Client: Which surface does the binder cover? The target is the Nocardia phage protein Gp19/Gp15/Gp42, possibly just one domain of it: MAFATVDELEAGWRPLSQAEKDRATVLLDDAAWWLKVWFKEFGDLEALAAADEELAKGLQILSRNMVRRSMTTPVDGAGQVQQSLGPMTSTIAFRNPDGNLFVYEAERDAILTLLGVNTSGAVSMTGPGL

The starting binder is a 78-residue miniprotein: DDEIFEEFLEKLEEGDADKSQIAEIAFLLEIEIEEYHEDPELAEEFEEFFDKFFAGEFSEEEAAEKLIEFIRIFLALQ

Here is the predicted structure of the unmutated complex.
Amino acid sequence: MAFATVDELEAGWRPLSQAEKDRATVLLDDAAWWLKVWFKEFGDLEALAAADEELAKGLQILSRNMVRRSMTTPVDGAGQVQQSLGPMTSTIAFRNPDGNLFVYEAERDAILTLLGVNTSGAVSMTGPGL
Amino acid sequence: DDEIFEEFLEKLEEGDADKSQIAEIAFLLEIEIEEYHEDPELAEEFEEFFDKFFAGEFSEEEAAEKLIEFIRIFLALQ
Repeated sequence: MAFATVDELEAGWRPLSQAEKDRATVLLDDAAWWLKVWFKEFGDLEALAAADEELAKGLQILSRNMVRRSMTTPVDGAGQVQQSLGPMTSTIAFRNPDGNLFVYEAERDAILTLLGVNTSGAVSMTGPGL
Repeated sequence: DDEIFEEFLEKLEEGDADKSQIAEIAFLLEIEIEEYHEDPELAEEFEEFFDKFFAGEFSEEEAAEKLIEFIRIFLALQ
């Protein structure tokens, strides 16, 4: 159902209170739903992840990033993430209607690479890759 | 795939990667290190770097230098 567990989120971040774990459970389910919607044109993302360990790991990491951002950003994060706070691009590729779950272009491009899709300006080779 | 990371290393060393590409390479390396059980200490070290990197604790240049070091270690263990 979800691509990441609360335990995986906690392990990559910090210990969470029970109230935070309860909220994270809902957000991880929401993130999985939106990821399946956003990548729908490439197929059933859940089935693809079940058949591909690298894709499953990438979706796990991405789900953790999405939820951690949602739980640590008290304002609409889209406007603030436009600032270059580090090497990560601030350009948002996908955002849910509530605005609290989103994916950066670099993260989208990484998933596309794992799906075997060439991306413009991607770090993958030009030509038929794989 | 070792060849793809050798190409990433060359791109990073030449200064040819922009911020978005550095982030994509870091994401892909995290996947490979977490999937590969060769050295759990390397996985722990990279995850610490990865968290700090996406938290914005490194300049673009510092992030590229650190990523180059991690790619070299990863490739040497293959």

Consultant: It lies across two target helices that mix nonpolar and charged side chains, and reaches the neighboring loops. Every structure and binding effect here is a model's prediction, not an experimental finding.

Client: The first mutant is Glu24Gly/Phe54Leu/Gly56Ala. Binder Glu24 hydrogen-bonds to target Thr113, Phe54 rests on target Met88, and Gly56 grazes that loop. Is it predicted to be stronger or weaker?

Consultant: Weaker, with no reliable placement on the target. Glycine cannot make that side-chain bond and may loosen the helix, though any of the three could be responsible.

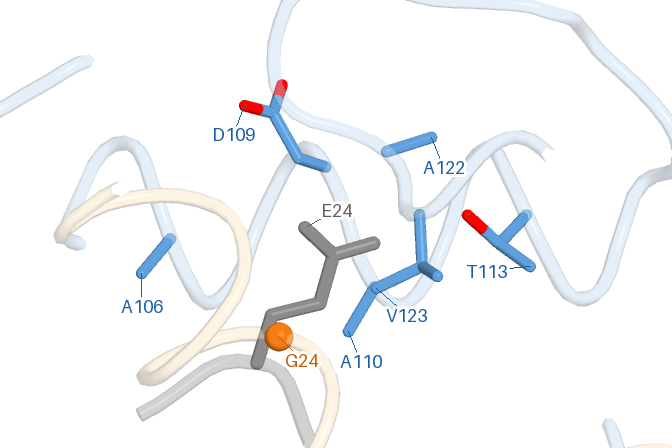
Glu24Gly near target Asp109, Ala110 and Thr113, with the old side chain gray, the new residue orange and the target blue. These views use one predicted model apiece and draw its polar contacts as dashes; the text follows the consensus of the predictions, so the two can differ.

Client: Tell me if Glu7Leu/Ala55Gly compromises predicted binding. Neither original residue steadily touches the target.

Consultant: No, it strengthens it, and this becomes the parent sequence. Leu7 brushes target Met125 and Thr126, while Gly55 stays out of contact, which hardly explains the gain.

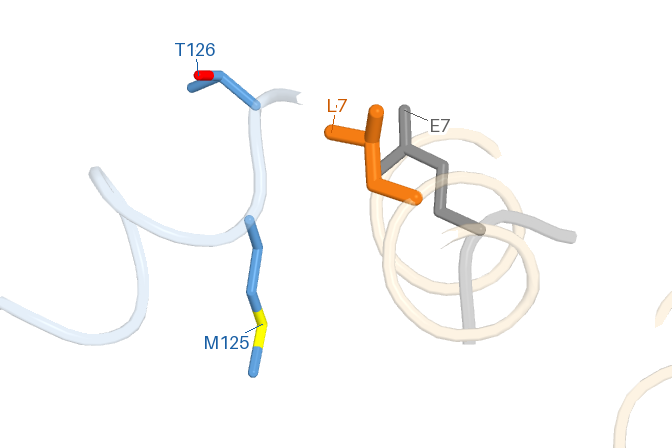
Glu7Leu with target Met125 and Thr126.

Client: Glu24Lys/Glu47Gln/Phe54Val changes the glutamate beside target Asp109, another without contacts, and a ring now skimming target Leu85. Does the modelled binder hold more or less avidly?

Consultant: Less avidly, it seems. Lys24 keeps the Thr113 bond, Gln47 reaches target Arg68, and Val54 meets target Tyr104. But the binder shifts and Leu28 leaves target Leu114, so lost packing may outweigh the new contacts.

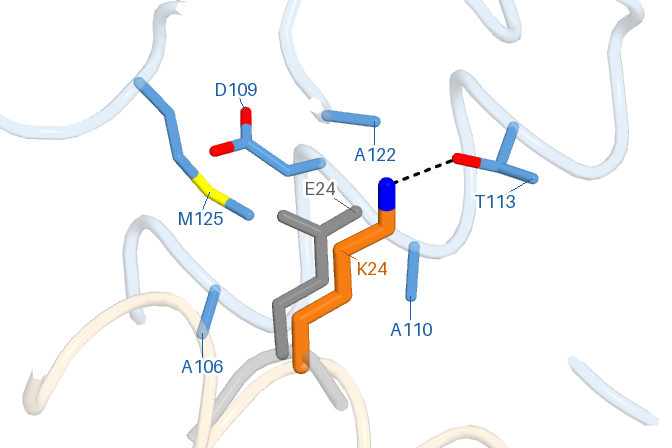
Glu24Lys with target Asp109, Ala110 and Thr113.

Client: Binder Leu28 sits on target Ala110 and Leu114, and Glu34 pairs with target Arg64. Does Leu28Val/Glu34Ala make a better predicted binder?

Consultant: No, a far worse one, without a dependable binding mode. Shortening both side chains probably sacrifices nonpolar packing and a salt bridge together.

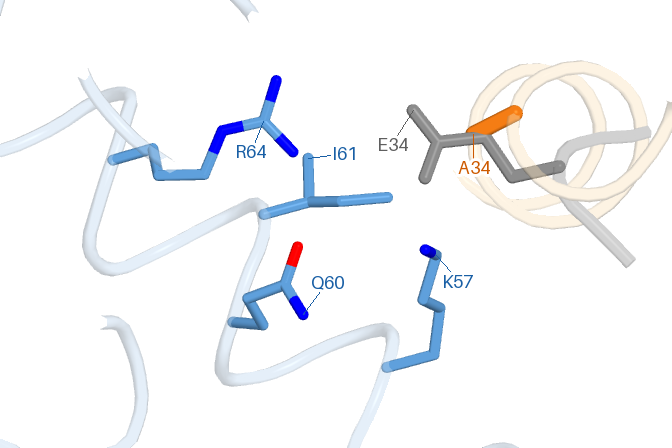
Glu34Ala with target Lys57, Ile61 and Arg64.

Client: Is Glu35Lys/Gly55Ala/Gly56Arg bad news for predicted binding? Glu35 grazes target Glu53, Gly55 touches nothing, and Gly56 grazes target Gly86.

Consultant: Yes, it's bad news, although Lys35 meets target Glu54 and Arg56 lies against Leu85 and Gly86. The contacts don't explain it; perhaps the binder's turn needs glycine's flexibility.

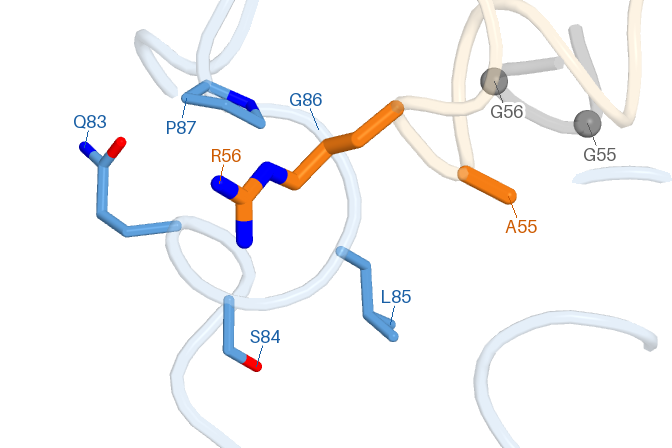
Gly56Arg/Gly55Ala beside target Leu85, Gly86 and Pro87.

Client: Ser20Arg/Glu24Lys replaces a serine barely reaching target Glu105 and Ala106, and the glutamate bonded to Thr113. Stronger or weaker than the parent sequence, as computed?

Consultant: Weaker, and its position becomes uncertain. Lys24 has now featured in two losses despite the acidic Asp109 nearby, though never alone.

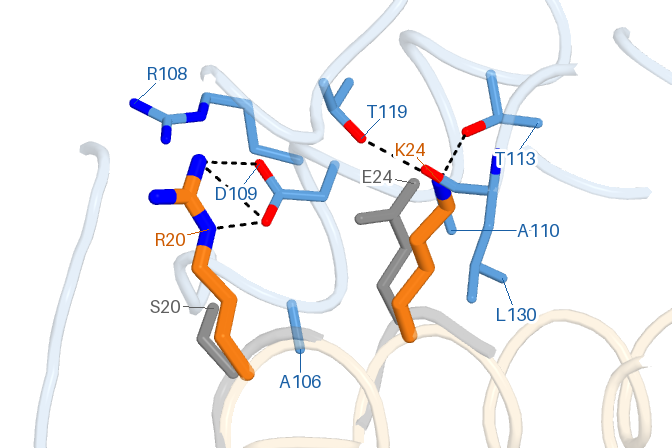
Glu24Lys/Ser20Arg near target Arg108, Asp109 and Thr113.

Client: Binder Ala23 nestles against target Met88, and Glu35 skims Glu53. Tell me whether Ala23Lys/Glu35Ser compromises modelled binding.

Consultant: Yes, severely, and no convincing complex emerges. A long, charged side chain may not fit where alanine does.

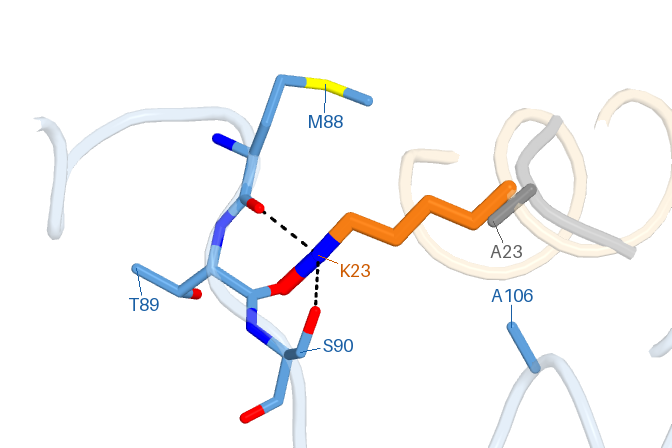
Ala23Lys near target Met88, Thr89 and Ser90.

Client: Ala23Met/Glu30Lys changes that alanine again, plus a glutamate lying on target Ile61. Is the predicted grip tighter or looser?

Consultant: Looser, apparently, again without a settled placement. Methionine is uncharged, so size may be the problem at 23, though Lys30 could contribute.

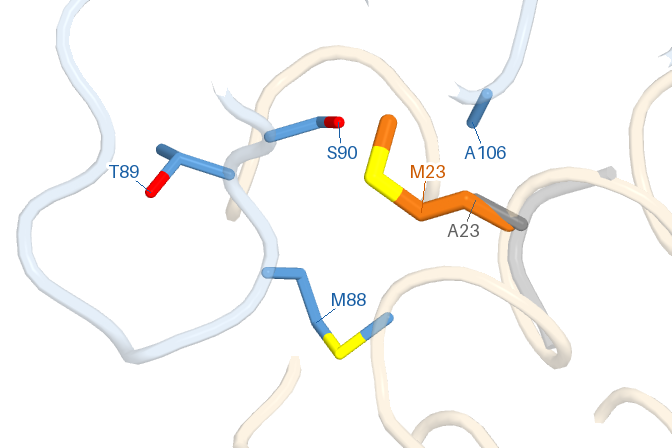
Ala23Met near target Met88 and Ala106.

Client: Binder Ile4 has no steady contact, Phe8 grazes target Met125, and Ser20 grazes Glu105. Does Ile4Arg/Phe8Tyr/Ser20Arg improve the prediction?

Consultant: Yes, and it becomes the parent sequence. Arg4 forms a salt bridge with target Glu54, Arg20 bridges Glu105 and Asp109 despite nearby Arg108, and Tyr8 brushes Thr113. Charge pairing plausibly helps, and this time Arg20 comes with Glu24 intact.

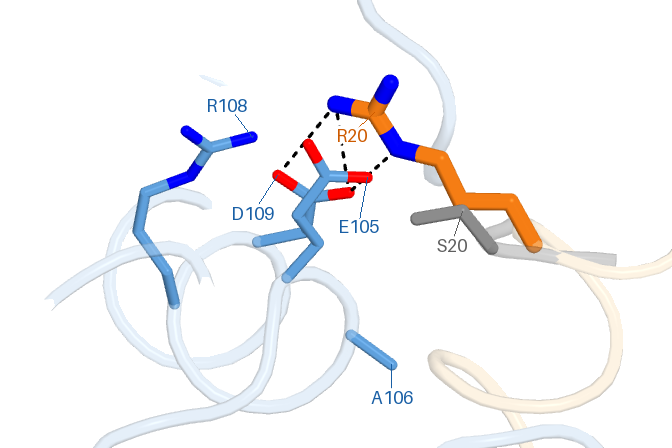
Ser20Arg with target Glu105, Arg108 and Asp109.

Client: Binder Glu34 pairs with target Arg64, and Glu35 now with target Lys57. Is Glu34Lys/Glu35His expected to hurt binding?

Consultant: Yes, it is. Lys34 hydrogen-bonds to target Gln60 but faces Arg64's like charge, while His35 merely leans on Lys57. Both salt bridges disappear, as does Arg4's, which probably accounts for the loss.

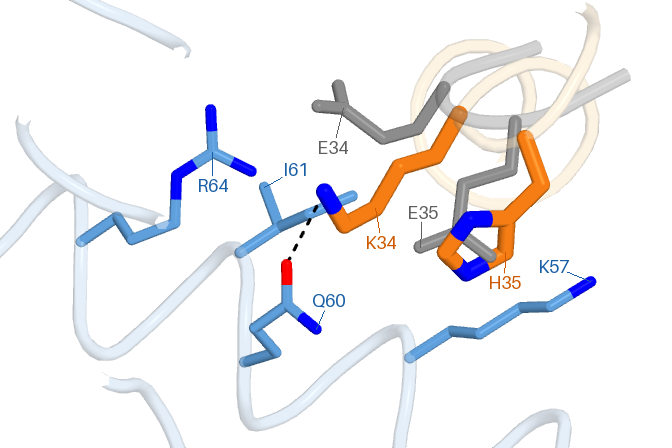
Glu34Lys/Glu35His with target Lys57, Gln60 and Arg64.

Client: Arg4Leu/Ala23Gln replaces the partner of target Glu54 and the alanine against target Pro87 and Met88. Which describes the prediction, stronger or weaker?

Consultant: Much weaker. Leu4 loses touch with the target, and Gln23 trades its packing for a hydrogen bond to target Ser90. The missing salt bridge and crowding at 23 may both matter.

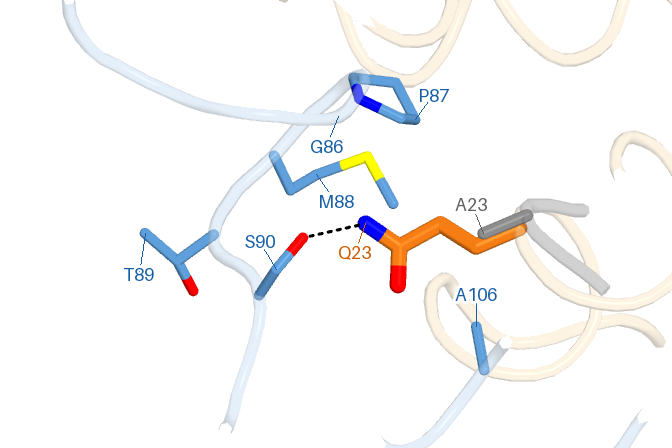
Ala23Gln with target Pro87, Met88 and Ser90.

Client: Binder Glu32 sits near the like charge of target Glu54, while Tyr36 has no steady contact. Does Glu32Lys/Tyr36Asp compromise computed binding?

Consultant: Yes, even though Lys32 pairs with Glu54. Target Lys57 switches from Glu35 to Glu34, and Asp36 touches nothing. The cause is unclear, but losing tyrosine might unsettle the binder's fold.

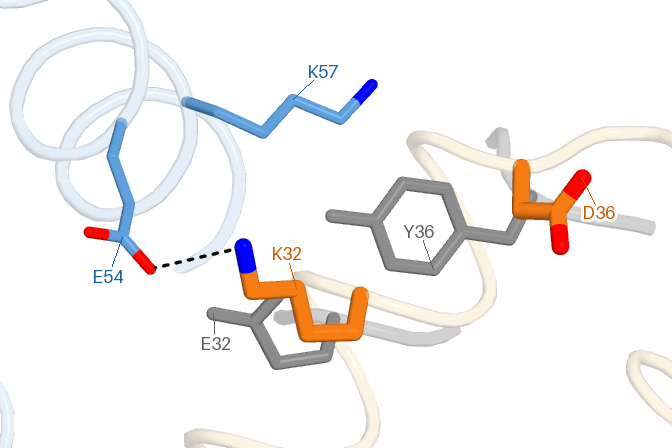
Gl​u32Lys/Tyr36Asp with target Glu54 and Lys57.

Client: Tyr8 brushes target Thr113, and Lys19 lies on target Pro87. After Tyr8Ile/Lys19Thr, is predicted binding more or less avid?

Consultant: Less, it seems. Ile8 meets target Val123, Thr19 meets Met88, and other contacts appear, so the interface offers no clear reason. Both newcomers are beta-branched, which helices tend to disfavor.

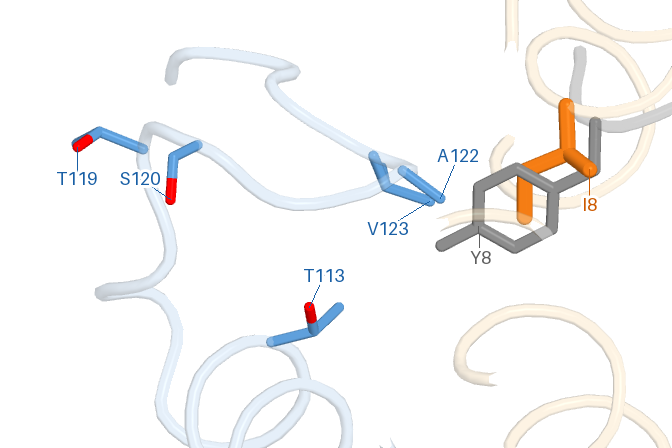
Tyr8Ile with target Thr113, Ala122 and Val123.

Client: Binder Asp1 grazes target Glu54, and Ile31 fits against target Lys57, Gly58 and Ile61. Does Asp1Asn/Ile31Tyr make a better binder in the model?

Consultant: No, a far worse one, with no trustworthy placement. Gly58 leaves a shallow hollow on the target helix, probably suited to isoleucine but too small for tyrosine.

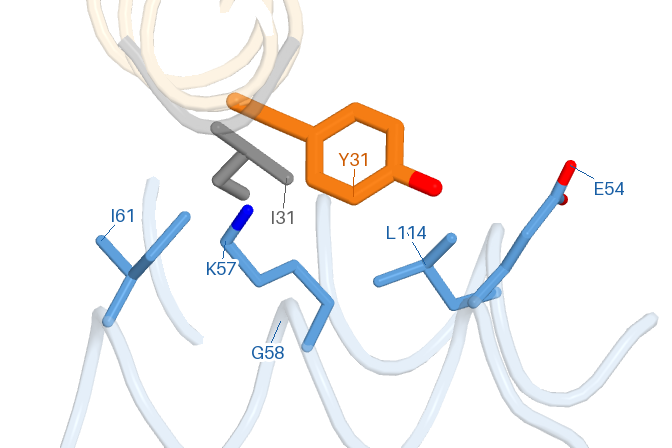
Ile31Tyr near target Lys57, Gly58 and Ile61.

Client: Glu30 only skims target Ile61, and Glu35 pairs with Lys57. Is Glu30Gln/Glu35Leu bad news for predicted affinity?

Consultant: No, it's very good news, and gives the next parent sequence. Gln30 settles on Ile61, Leu35 lies along target Glu53, Glu54 and Lys57, and Glu34 takes over the Lys57 salt bridge. Leucine probably covers those side chains' nonpolar stems better than the polar residues tried there, while the binder sheds two negative charges. The two substitutions' shares can't be separated.

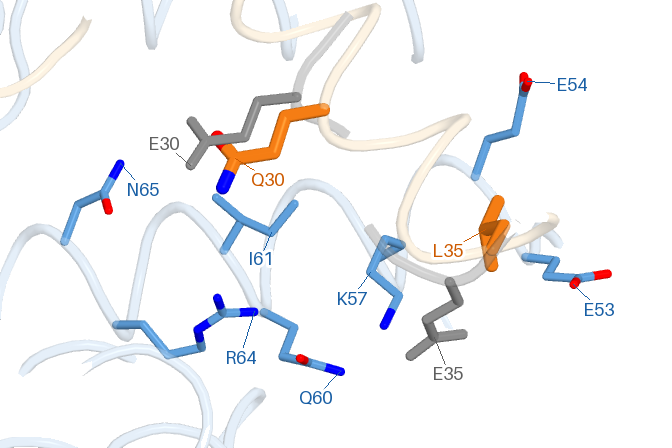
Glu35Leu/Glu30Gln with target Glu53, Glu54, Lys57 and Ile61.

Client: Neither Lys11 nor Phe50 steadily contacts the target. Is Lys11Ala/Phe50His modelled as stronger or weaker?

Consultant: Far weaker. Ala11 stays clear and His50 barely reaches target Asn65, but the binder shifts, taking Ile22 and Glu60 off target Met88. Phe50 may support the core that positions them.

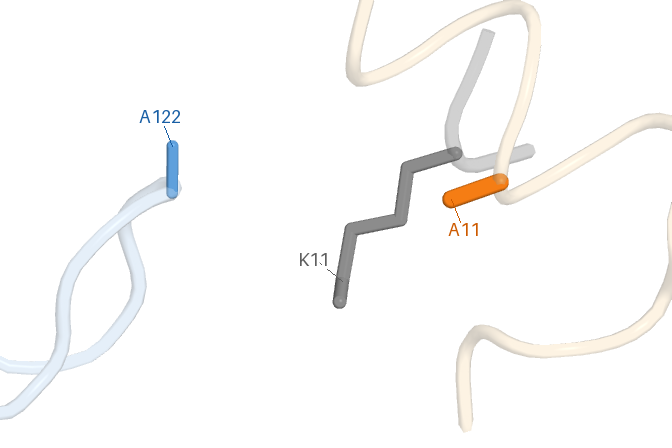
Lys11Ala with target Ala122.

Client: Lys19 now rests on target Met88, and Phe54 lies on target Leu85, their backbones hydrogen-bonded. Tell me if Lys19Arg/Phe54Tyr compromises predicted binding.

Consultant: It does. Arg19 covers Pro87 and Met88, but Tyr54 moves to target Tyr104 and Glu107. Giving up the Leu85 backbone bond is a plausible cost.

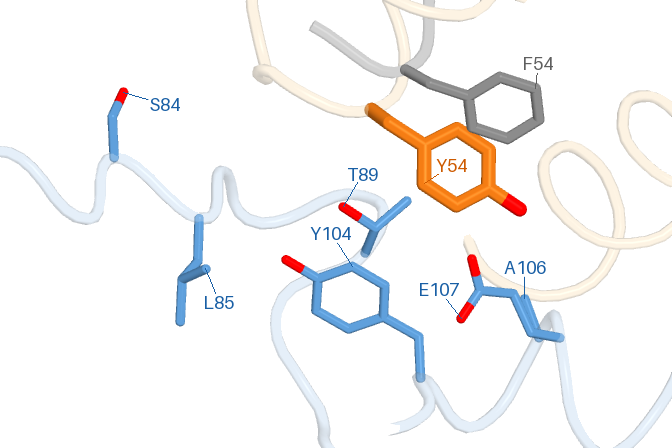
Phe54Tyr with target Leu85, Tyr104 and Glu107.

Client: Which design is best overall?

Consultant: The one carrying Ile4Arg/Glu7Leu/Phe8Tyr/Ser20Arg/Glu30Gln/Glu35Leu/Ala55Gly, predicted to bind far better than the start, with a confidently modelled interface: DDERFELYLEKLEEGDADKRQIAEIAFLLQIEIELYHEDPELAEEFEEFFDKFFGGEFSEEEAAEKLIEFIRIFLALQ

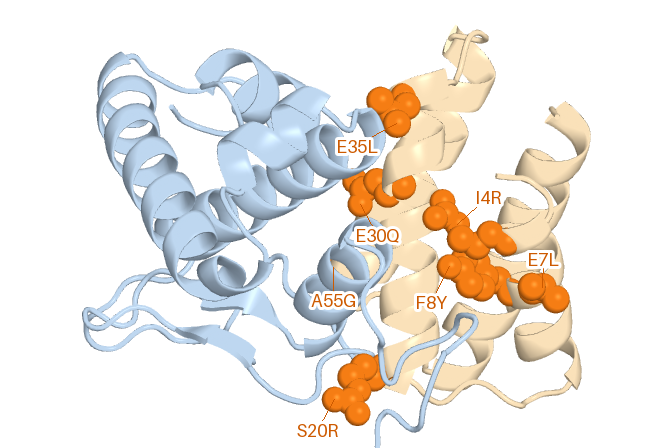
The final complex, target pale blue and binder pale orange, with side chains that differ from the start as orange spheres.

Client: What does this target want from a binder?

Consultant: The predictions favor a nonpolar center on the binder's second helix: Phe27 against target Ile61, Leu62 and Ala110, Leu28 against Leu114, and Ile31 over Gly58. Leucine at 35 and neutral glutamine at 30 extend that packing.

Around it they favor arginines at 4 and 20 for target Glu54, Glu105 and Asp109, glutamate at 34 for Lys57 and Arg64, and Glu24 bonded to Thr113. At the target's loop, binder Ile22 and Phe53 rest on Met88, and Phe54 holds Leu85.

They argue against enlarging 23 or 31, shortening 28, putting lysine at 24 or 34, and replacing Phe50 or Phe54. These lessons are inferences, since every mutant combines substitutions, and an added salt bridge alone is no promise of a better prediction.